A binder to this site on SufU, the zinc-dependent sulfurtransferase of Bacillus subtilis, must cover a surface where hydrophobic side chains lie among charged groups and exposed loop backbone. Any polar group it buries loses its water and needs a new partner. The structures and binding effects described here all come from computation, with nothing measured at the bench.

Target sequence: MSFNANLDTLYRQVIMDHYKNPRNKGVLNDSIVVDMNNPTCGDRIRLTMKLDGDIVEDAKFEGEGCSISMASASMMTQAIKGKDIETALSMSKIFSDMMQGKEYDDSIDLGDIEALQGVSKFPARIKCATLSWKALEKGVAKEEGGN

Starting minibinder, 94 residues: MTELEKKIIEEAKISVKLEIEFGKVEFDKNGVIKNPDYVKKQVEDVIRTHYEKEGKELPSNKEVKKMAERVIKRIRREIKRQVRKKLKEIKAAQ

The two are predicted to dock like this:
């Protein structure tokens, strides 16, 4: 019981599924490329994205890290595909609020990402869960400046 | 035990437990951990993160490594229990 610190069994199963069966794992050619790392623990992610106008047409990830960081990347890429950039960034803001334990806008369906809400109690796990979302924000920022 | 130390112990337990459950902590059939440096790295990250969050001066890398060894010793029995539990789950799934 001492190691069972607030992760719901159902939420843990969803996280495990994304870790074991990652969605959108891989690298896209001729795409926006973002490399992000967590300098304190060495987690790293490469996010590759294709935009069609303001729509995230496709997104894939590669990387190494703790189980939470890899599962979060799988959840994030699944959620943002087919969404416009404004909606994807809104999801990133909602996720940040969730990780901080703040009230967040629940009108946007986050899908499997909601399984991560119990992570908010563990600061080092928050950094793991957030890495892929920081990569998304950096990738969008590259395109907003017109390259 | 200080509040900072309690928080570090609590998250260290969950961080290592998750990595055992997800198969990132490697061990033999007797439960001996094969990648102890990976476990120590997880605990070091927890320590650094909590010092940063509290606004405290981050200890040197050498001191963080010593702190991680002490934390691992303190939670050793709970880690061993979680490894044994994972071994039973692996055998039951075969």
């Amino acid at each position: 019981m001492s190691f069972n610190a607030n992760l719901d069994t159902l939420y843990r199963q969803v996280i495990m599924d994304h870790y074991k069966n990652p969605r959108n794992k891989g690298v896209l050619n001729d795409s926006i490329v973002v490399d992000m790392n967590n300098p304190t623990c060495g987690d790293r992610i490469r996010l590759t994205m294709k935009l069609d106008g303001d729509i995230v047409e496709d997104a894939k990830f590669e990387g190494e890290g703790c189980s939470i960081s890899m599962a979060s990347a799988s959840m994030m890429t699944q959620a943002i595909k087919g969404k416009d950039i404004e909606t994807a960034l809104s999801m990133s803001k909602i996720f940040s609020d969730m990780m901080q334990g703040k009230e967040y806008d629940d009108s946007i369906d986050l899908g499997d990402i909601e399984a991560l809400q119990g992570v908010s109690k563990f600061p080092a796990r928050i950094k793991c869960a957030t890495l892929s979302w920081k990569a998304l924000e950096k990738g969008v920022a590259k395109e907003e400046g017109g390259n | 035990m200080t509040e900072l130390e309690k928080k570090i112990i609590e998250e260290a337990k969950i961080s290592v437990k998750l990595e055992i459950e997800f198969g990132k902590v490697e061990f033999d059939k007797n439960g001996v951990i094969k990648n102890p440096d990976y476990v120590k790295k997880q605990v070091e990250d927890v320590i650094r993160t909590h010092y940063e969050k509290e606004g405290k001066e981050l200890p040197s890398n050498k001191e963080v490594k010593k702190m991680a060894e002490r934390v691992i010793k303190r939670i050793r029995r709970e880690i061993k229990r979680q490894v044994r539990k994972k071994l039973k789950e692996i055998k039951a799934a075969q």

Residues belong to the binder unless marked as the target's or SufU's. Each mutant is built on the running best, initially the starting design, and compared with it.

The first mutant combines E11K, I14E, K41I and D45L. On helix 1, E11 hydrogen-bonds to the backbone of SufU A124 and R125 and pairs with that arginine's charge, while I14 rests on SufU F122. On helix 2, K41 grazes target C41 and G42, and D45 hydrogen-bonds to target T40 and forms salt bridges with target R125 and K127. Predicted binding is weaker. The binder shifts, and neither K11 nor L45 keeps the polar bonds, which probably leaves the target's basic patch short of partners.

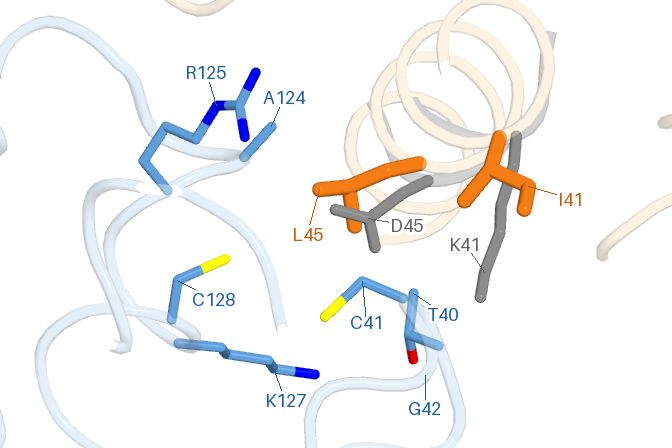
D45L and K41I beside target T40, C41, R125 and K127, with old side chains gray, new ones orange and target residues blue. Throughout, dashed lines are the polar contacts of just the one model drawn; the text follows the consensus of the predictions, so the two can differ.

I14V and L18E alter the contact with SufU F122 and a helix 1 leucine that brushes SufU I68 and R125. The pair is predicted to impair binding. E18 forms a salt bridge with target R125, but E11, S15 and D45 lose their bonds to that side chain, suggesting that the new acid competes with existing partners.

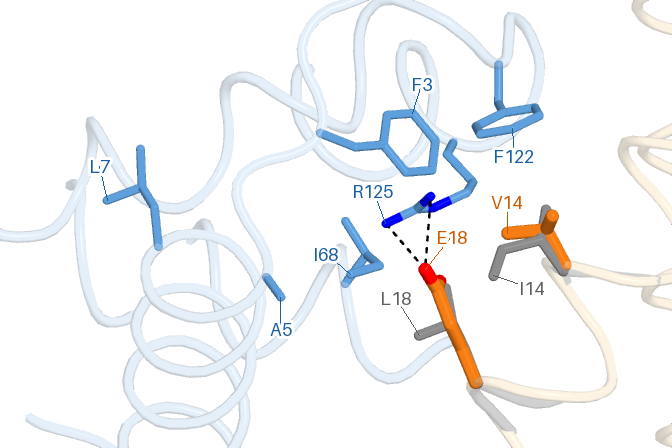
L18E and I14V near target I68, F122 and R125.

E11M, I14E, F22R and Q82E come next. E11 and I14 meet target F122, F22 on helix 1 lies against target I15, M16, Y19 and S67, and Q82 on helix 3 has no steady contact. The predicted loss is large. No binding geometry can be assigned with confidence, plausibly because a polar anchor and a hydrophobic one disappear together.

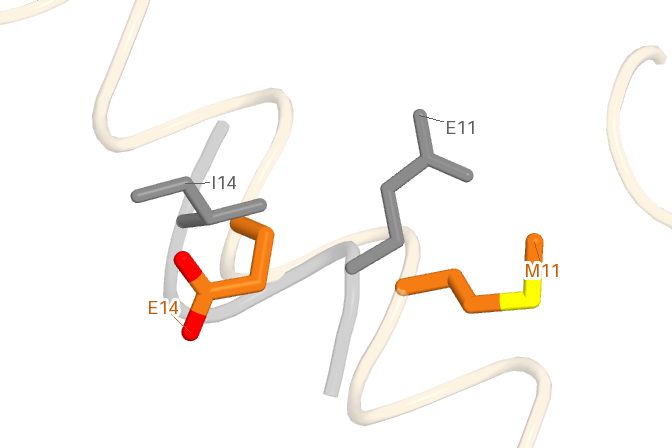
E11M and I14E, with the old binder superposed on the new pose.

I14E and F22I replace the side chains facing SufU F122 and the patch around SufU M16. They are predicted to destabilize the complex. I22 no longer reaches target I15, and although E14 pairs with target R12, E11 loses its salt bridge. Poorer hydrophobic coverage at either position may outweigh the new ion pair.

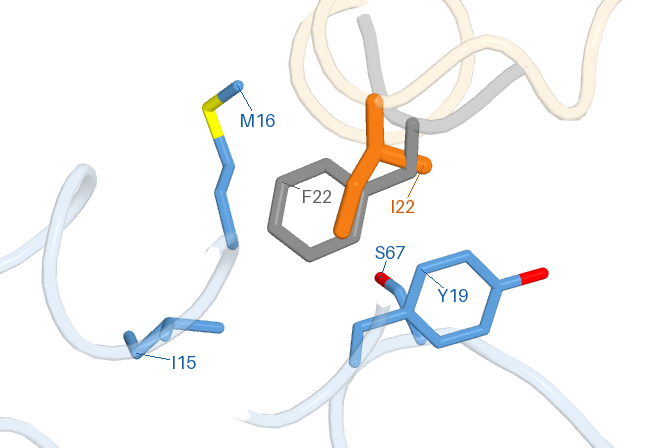
F22I against target I15, M16, Y19 and S67.

F27V changes a loop residue with no lasting target contact, and Q42M a helix 2 residue that skims target C66 and R125. The result is a large predicted gain, and this mutant becomes the running best. V27 and M42 touch no more than their predecessors, but S15, E19 and E21 now settle against target R125, S67 and M16, respectively. Helix 1 may be better seated, though the mutated residues' own contacts do not explain the gain.

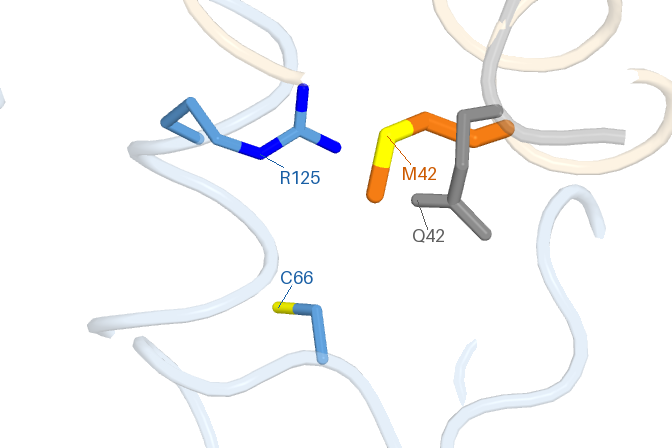
Q42M near target C66 and R125.

In the mutant carrying I9V, K41R, D45S and R76K, the main interface position is D45, which engages target T40, C41 and K127. K41 grazes target C41, and the other two lack steady contacts. Predicted binding is essentially unchanged, and the mutations are not kept. S45 preserves the hydrogen bond to target T40 while E52 pairs with target K127, perhaps compensating for the missing aspartate.

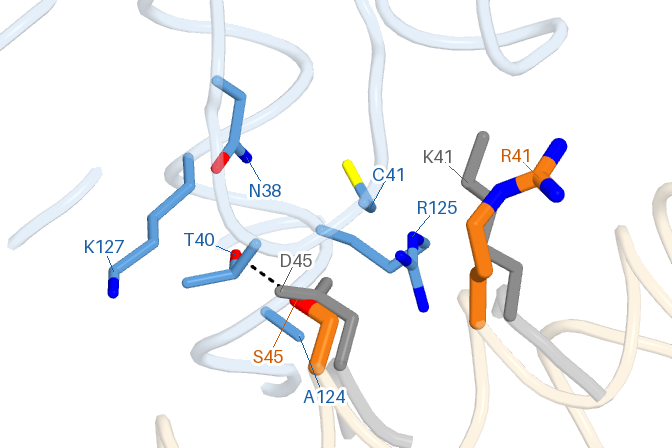
D45S and K41R beside target T40, C41 and K127.

K17Y and L18V affect helix 1, where K17 leans on SufU F3 and L18 on SufU L7 and I68. Together they are predicted to impair binding. Y17 contacts target F3 and A5, but V18 loses target I68, and K24 loses its hydrogen bond to the backbone of target G65. Extra contact near the target's N-terminus seems a poor exchange for these.

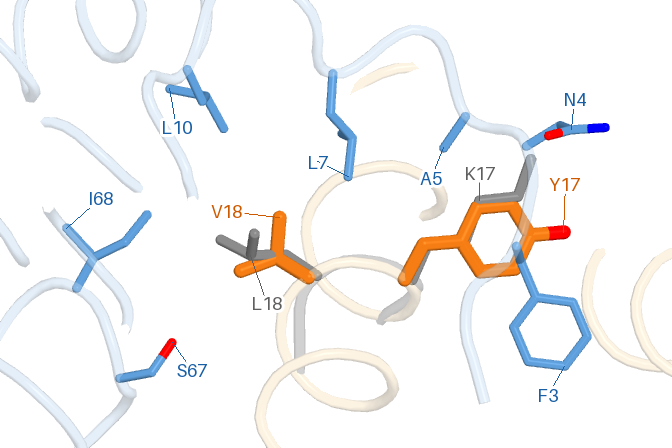
L18V and K17Y among target F3, A5, L7 and I68.

K17L and Q82A replace two residues that both touch target F3. Predicted binding stays about level, so the running best stands. L17 meets target M1, A82 has no steady partner, and I14 picks up target M1 and F3. Contacts lost by E19, E21 and F22 may offset the additions.

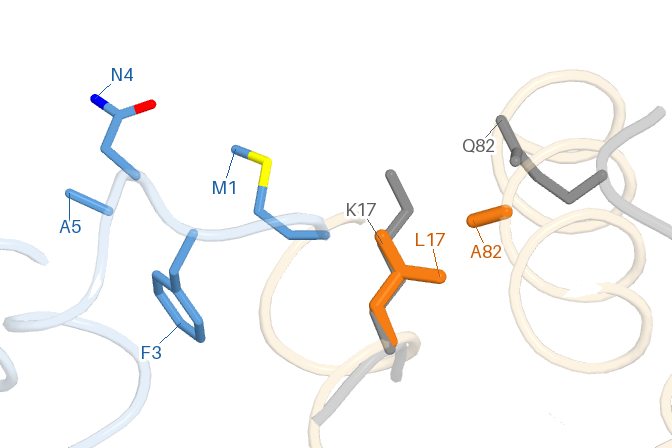
K17L and Q82A near target M1 and F3.

S15V and T49D remove two hydroxyl groups. S15 hydrogen-bonds to SufU R125, while T49 on helix 2 sits against SufU P123 and A124 and bonds to SufU K127. Predicted binding is far weaker, and the binder has no reliable placement. Burying a carboxylate against proline and alanine could be costly, although the two mutations are not separated here.

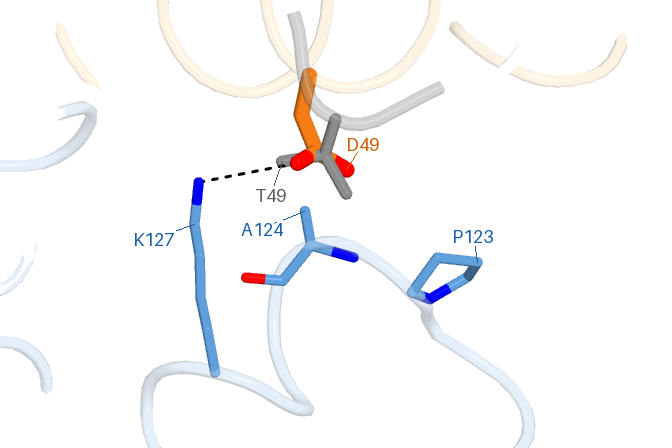
T49D beside target P123, A124 and K127.

Another mutant carries I14K, L18N, Q82E and K86R. I14 covers target F122, L18 target L7 and I68, and Q82 target F3, while K86 has no regular partner. The set is predicted to destabilize the complex severely. Its geometry is too uncertain to read contacts from, but making two hydrophobic positions on helix 1 polar is a likely cause.

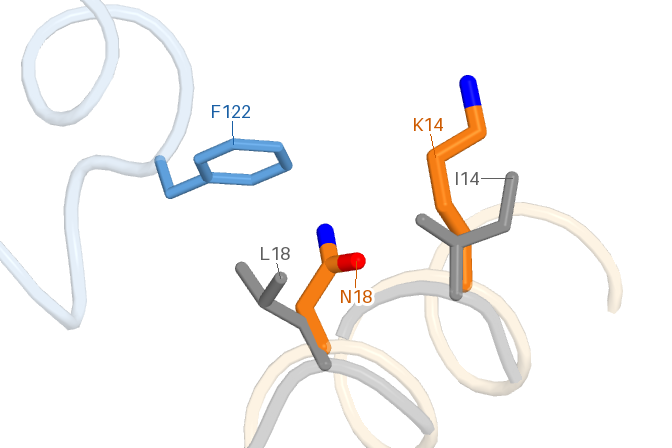
L18N and I14K near target F122, with the old binder superposed on the new pose.

I14F and K17L change the residues resting on target F122 and F3, respectively. Predicted binding is stronger, and both join the running best. F14 spans target L7, F122 and R125, while L17 stays on target F3. An aromatic ring can lie against both a phenyl ring and arginine's flat guanidinium group. That makes F14 the likelier contributor, since K17L was earlier part of a neutral pair, but I14F is never tried alone.

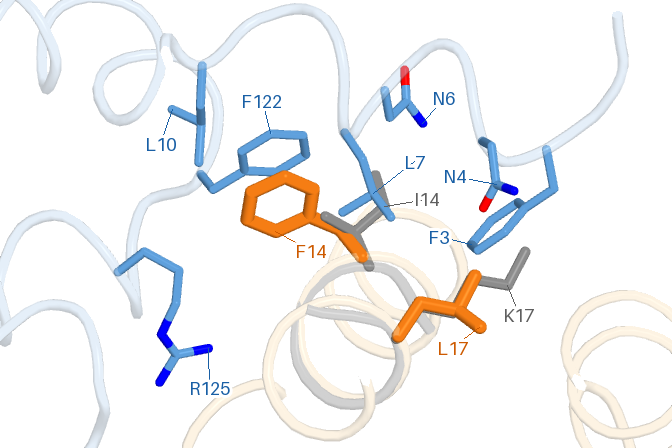
I14F and K17L among target F3, L7, F122 and R125.

K41R, K53V, K62E and Q82A follow. K53 on helix 2 touches target P123 and Q82 touches target F3, whereas K41 and K62 make no steady contact. The combination is predicted to improve binding slightly and becomes the running best. V53 keeps target P123, A82 gives up its contact, and the F22 backbone regains a hydrogen bond to target K20. Valine may suit the nonpolar proline ring, but this small gain cannot be assigned to one mutation.

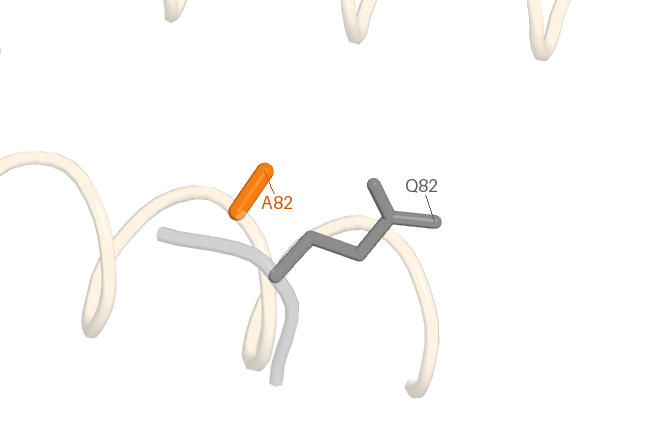
Q82A, with the old binder superposed on the new pose.

F14I, L18E, T49A and K80R are tried together. F14 lies on SufU F122 and R125, L18 on SufU I68, and T49 on SufU P123 and A124, with K80 making no stable contact. The outcome is a predicted loss. A49 retains both neighbours, but I14 falls short of target R125. E18 pairs with target R12 and R125 as E11 loses its salt bridge, again suggesting competition between acids.

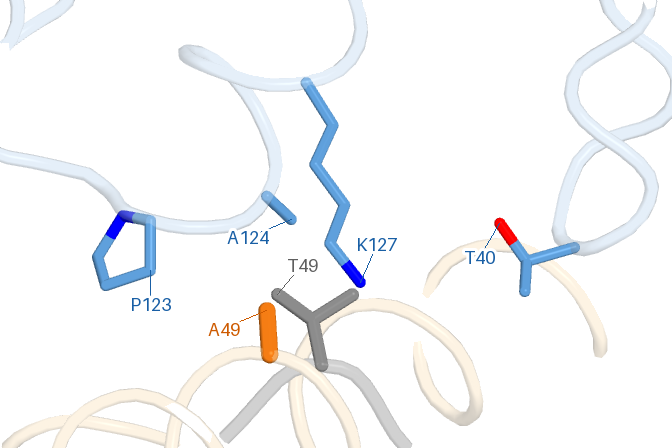
T49A beside target P123, A124 and K127.

F14V and D45N alter the ring covering target F122 and R125 and the aspartate bonded to target T40 and R125. Predicted binding weakens. V14 keeps only target F122, and N45 touches target T40 and C41 without the polar bonds. Both positions thus let go of the target's arginine, which may account for the loss.

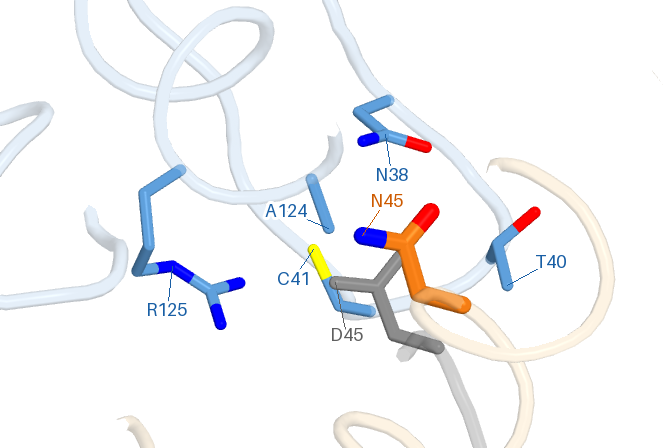
D45N near target T40, C41 and R125.

Y38Q and H50F both lie on helix 2, where Y38 makes glancing contact with target C66 and H50 rests on target P123. They are predicted to destabilize the complex. Q38 has no steady contact, and F50 stays on the proline while V53 loses it. The larger ring may crowd its neighbour, but the contacts give no clear explanation.

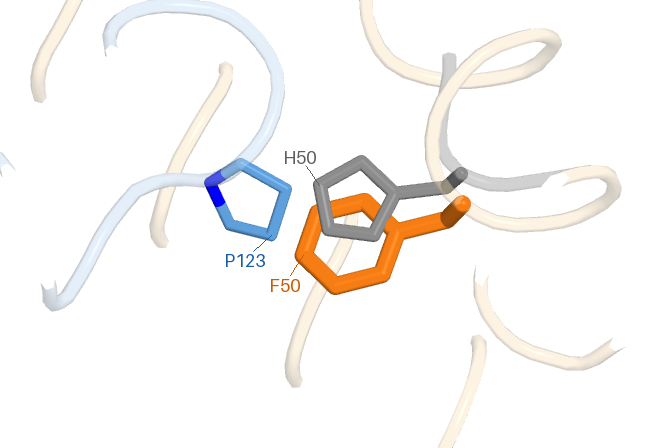
H50F against target P123.

S15V and D45N replace two polar partners of SufU R125, with D45 also bonded to SufU T40. Predicted binding is about the same, and the running best is retained. V15 still lies against the arginine, and N45 now hydrogen-bonds to it, so a neutral partner may suffice. This tolerance points toward T49D and F14V in the earlier losses that included these mutations, although the accompanying residues differ.

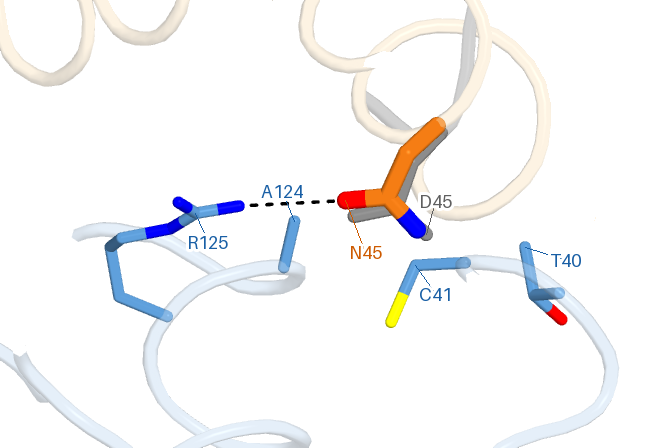
D45N beside target T40, C41, A124 and R125.

The best design overall carries I14F, K17L, F27V, K41R, Q42M, K53V, K62E and Q82A. Its interface is modelled with confidence, and its predicted binding is far stronger than that of the starting design.

Final sequence: MTELEKKIIEEAKFSVLLEIEFGKVEVDKNGVIKNPDYVKRMVEDVIRTHYEVEGKELPSNEEVKKMAERVIKRIRREIKRAVRKKLKEIKAAQ

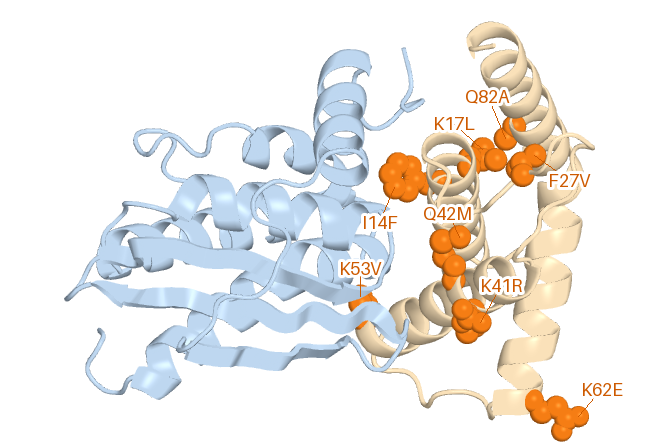
The final complex, with the target pale blue, the binder pale orange and side chains that differ from the start as orange spheres.

The predictions favor a binder that surrounds SufU R125 with complementary groups: an acid at 11 that also bonds to the nearby target backbone, an aromatic ring at 14 that also covers SufU F122, a small residue at 15, and a hydrogen-bonding side chain at 45 that need not be charged. Further along helix 1, they favor leucine at 18 against target I68, glutamates at 19 and 21 for target S67 and R12, and phenylalanine at 22 on target I15, M16 and Y19. K24 adds bonds to target E64 and G65, while T49, H50 and V53 cover target P123. V27 and M42 are favored as a pair despite making little direct contact.

The changes to avoid, each seen only alongside others in mutants with weaker predicted binding, are loss of the acid at 11, smaller or charged residues at 14, 18 and 22, and aspartate at 49. A new salt bridge is not expected to help when it displaces an existing one or costs hydrophobic contact.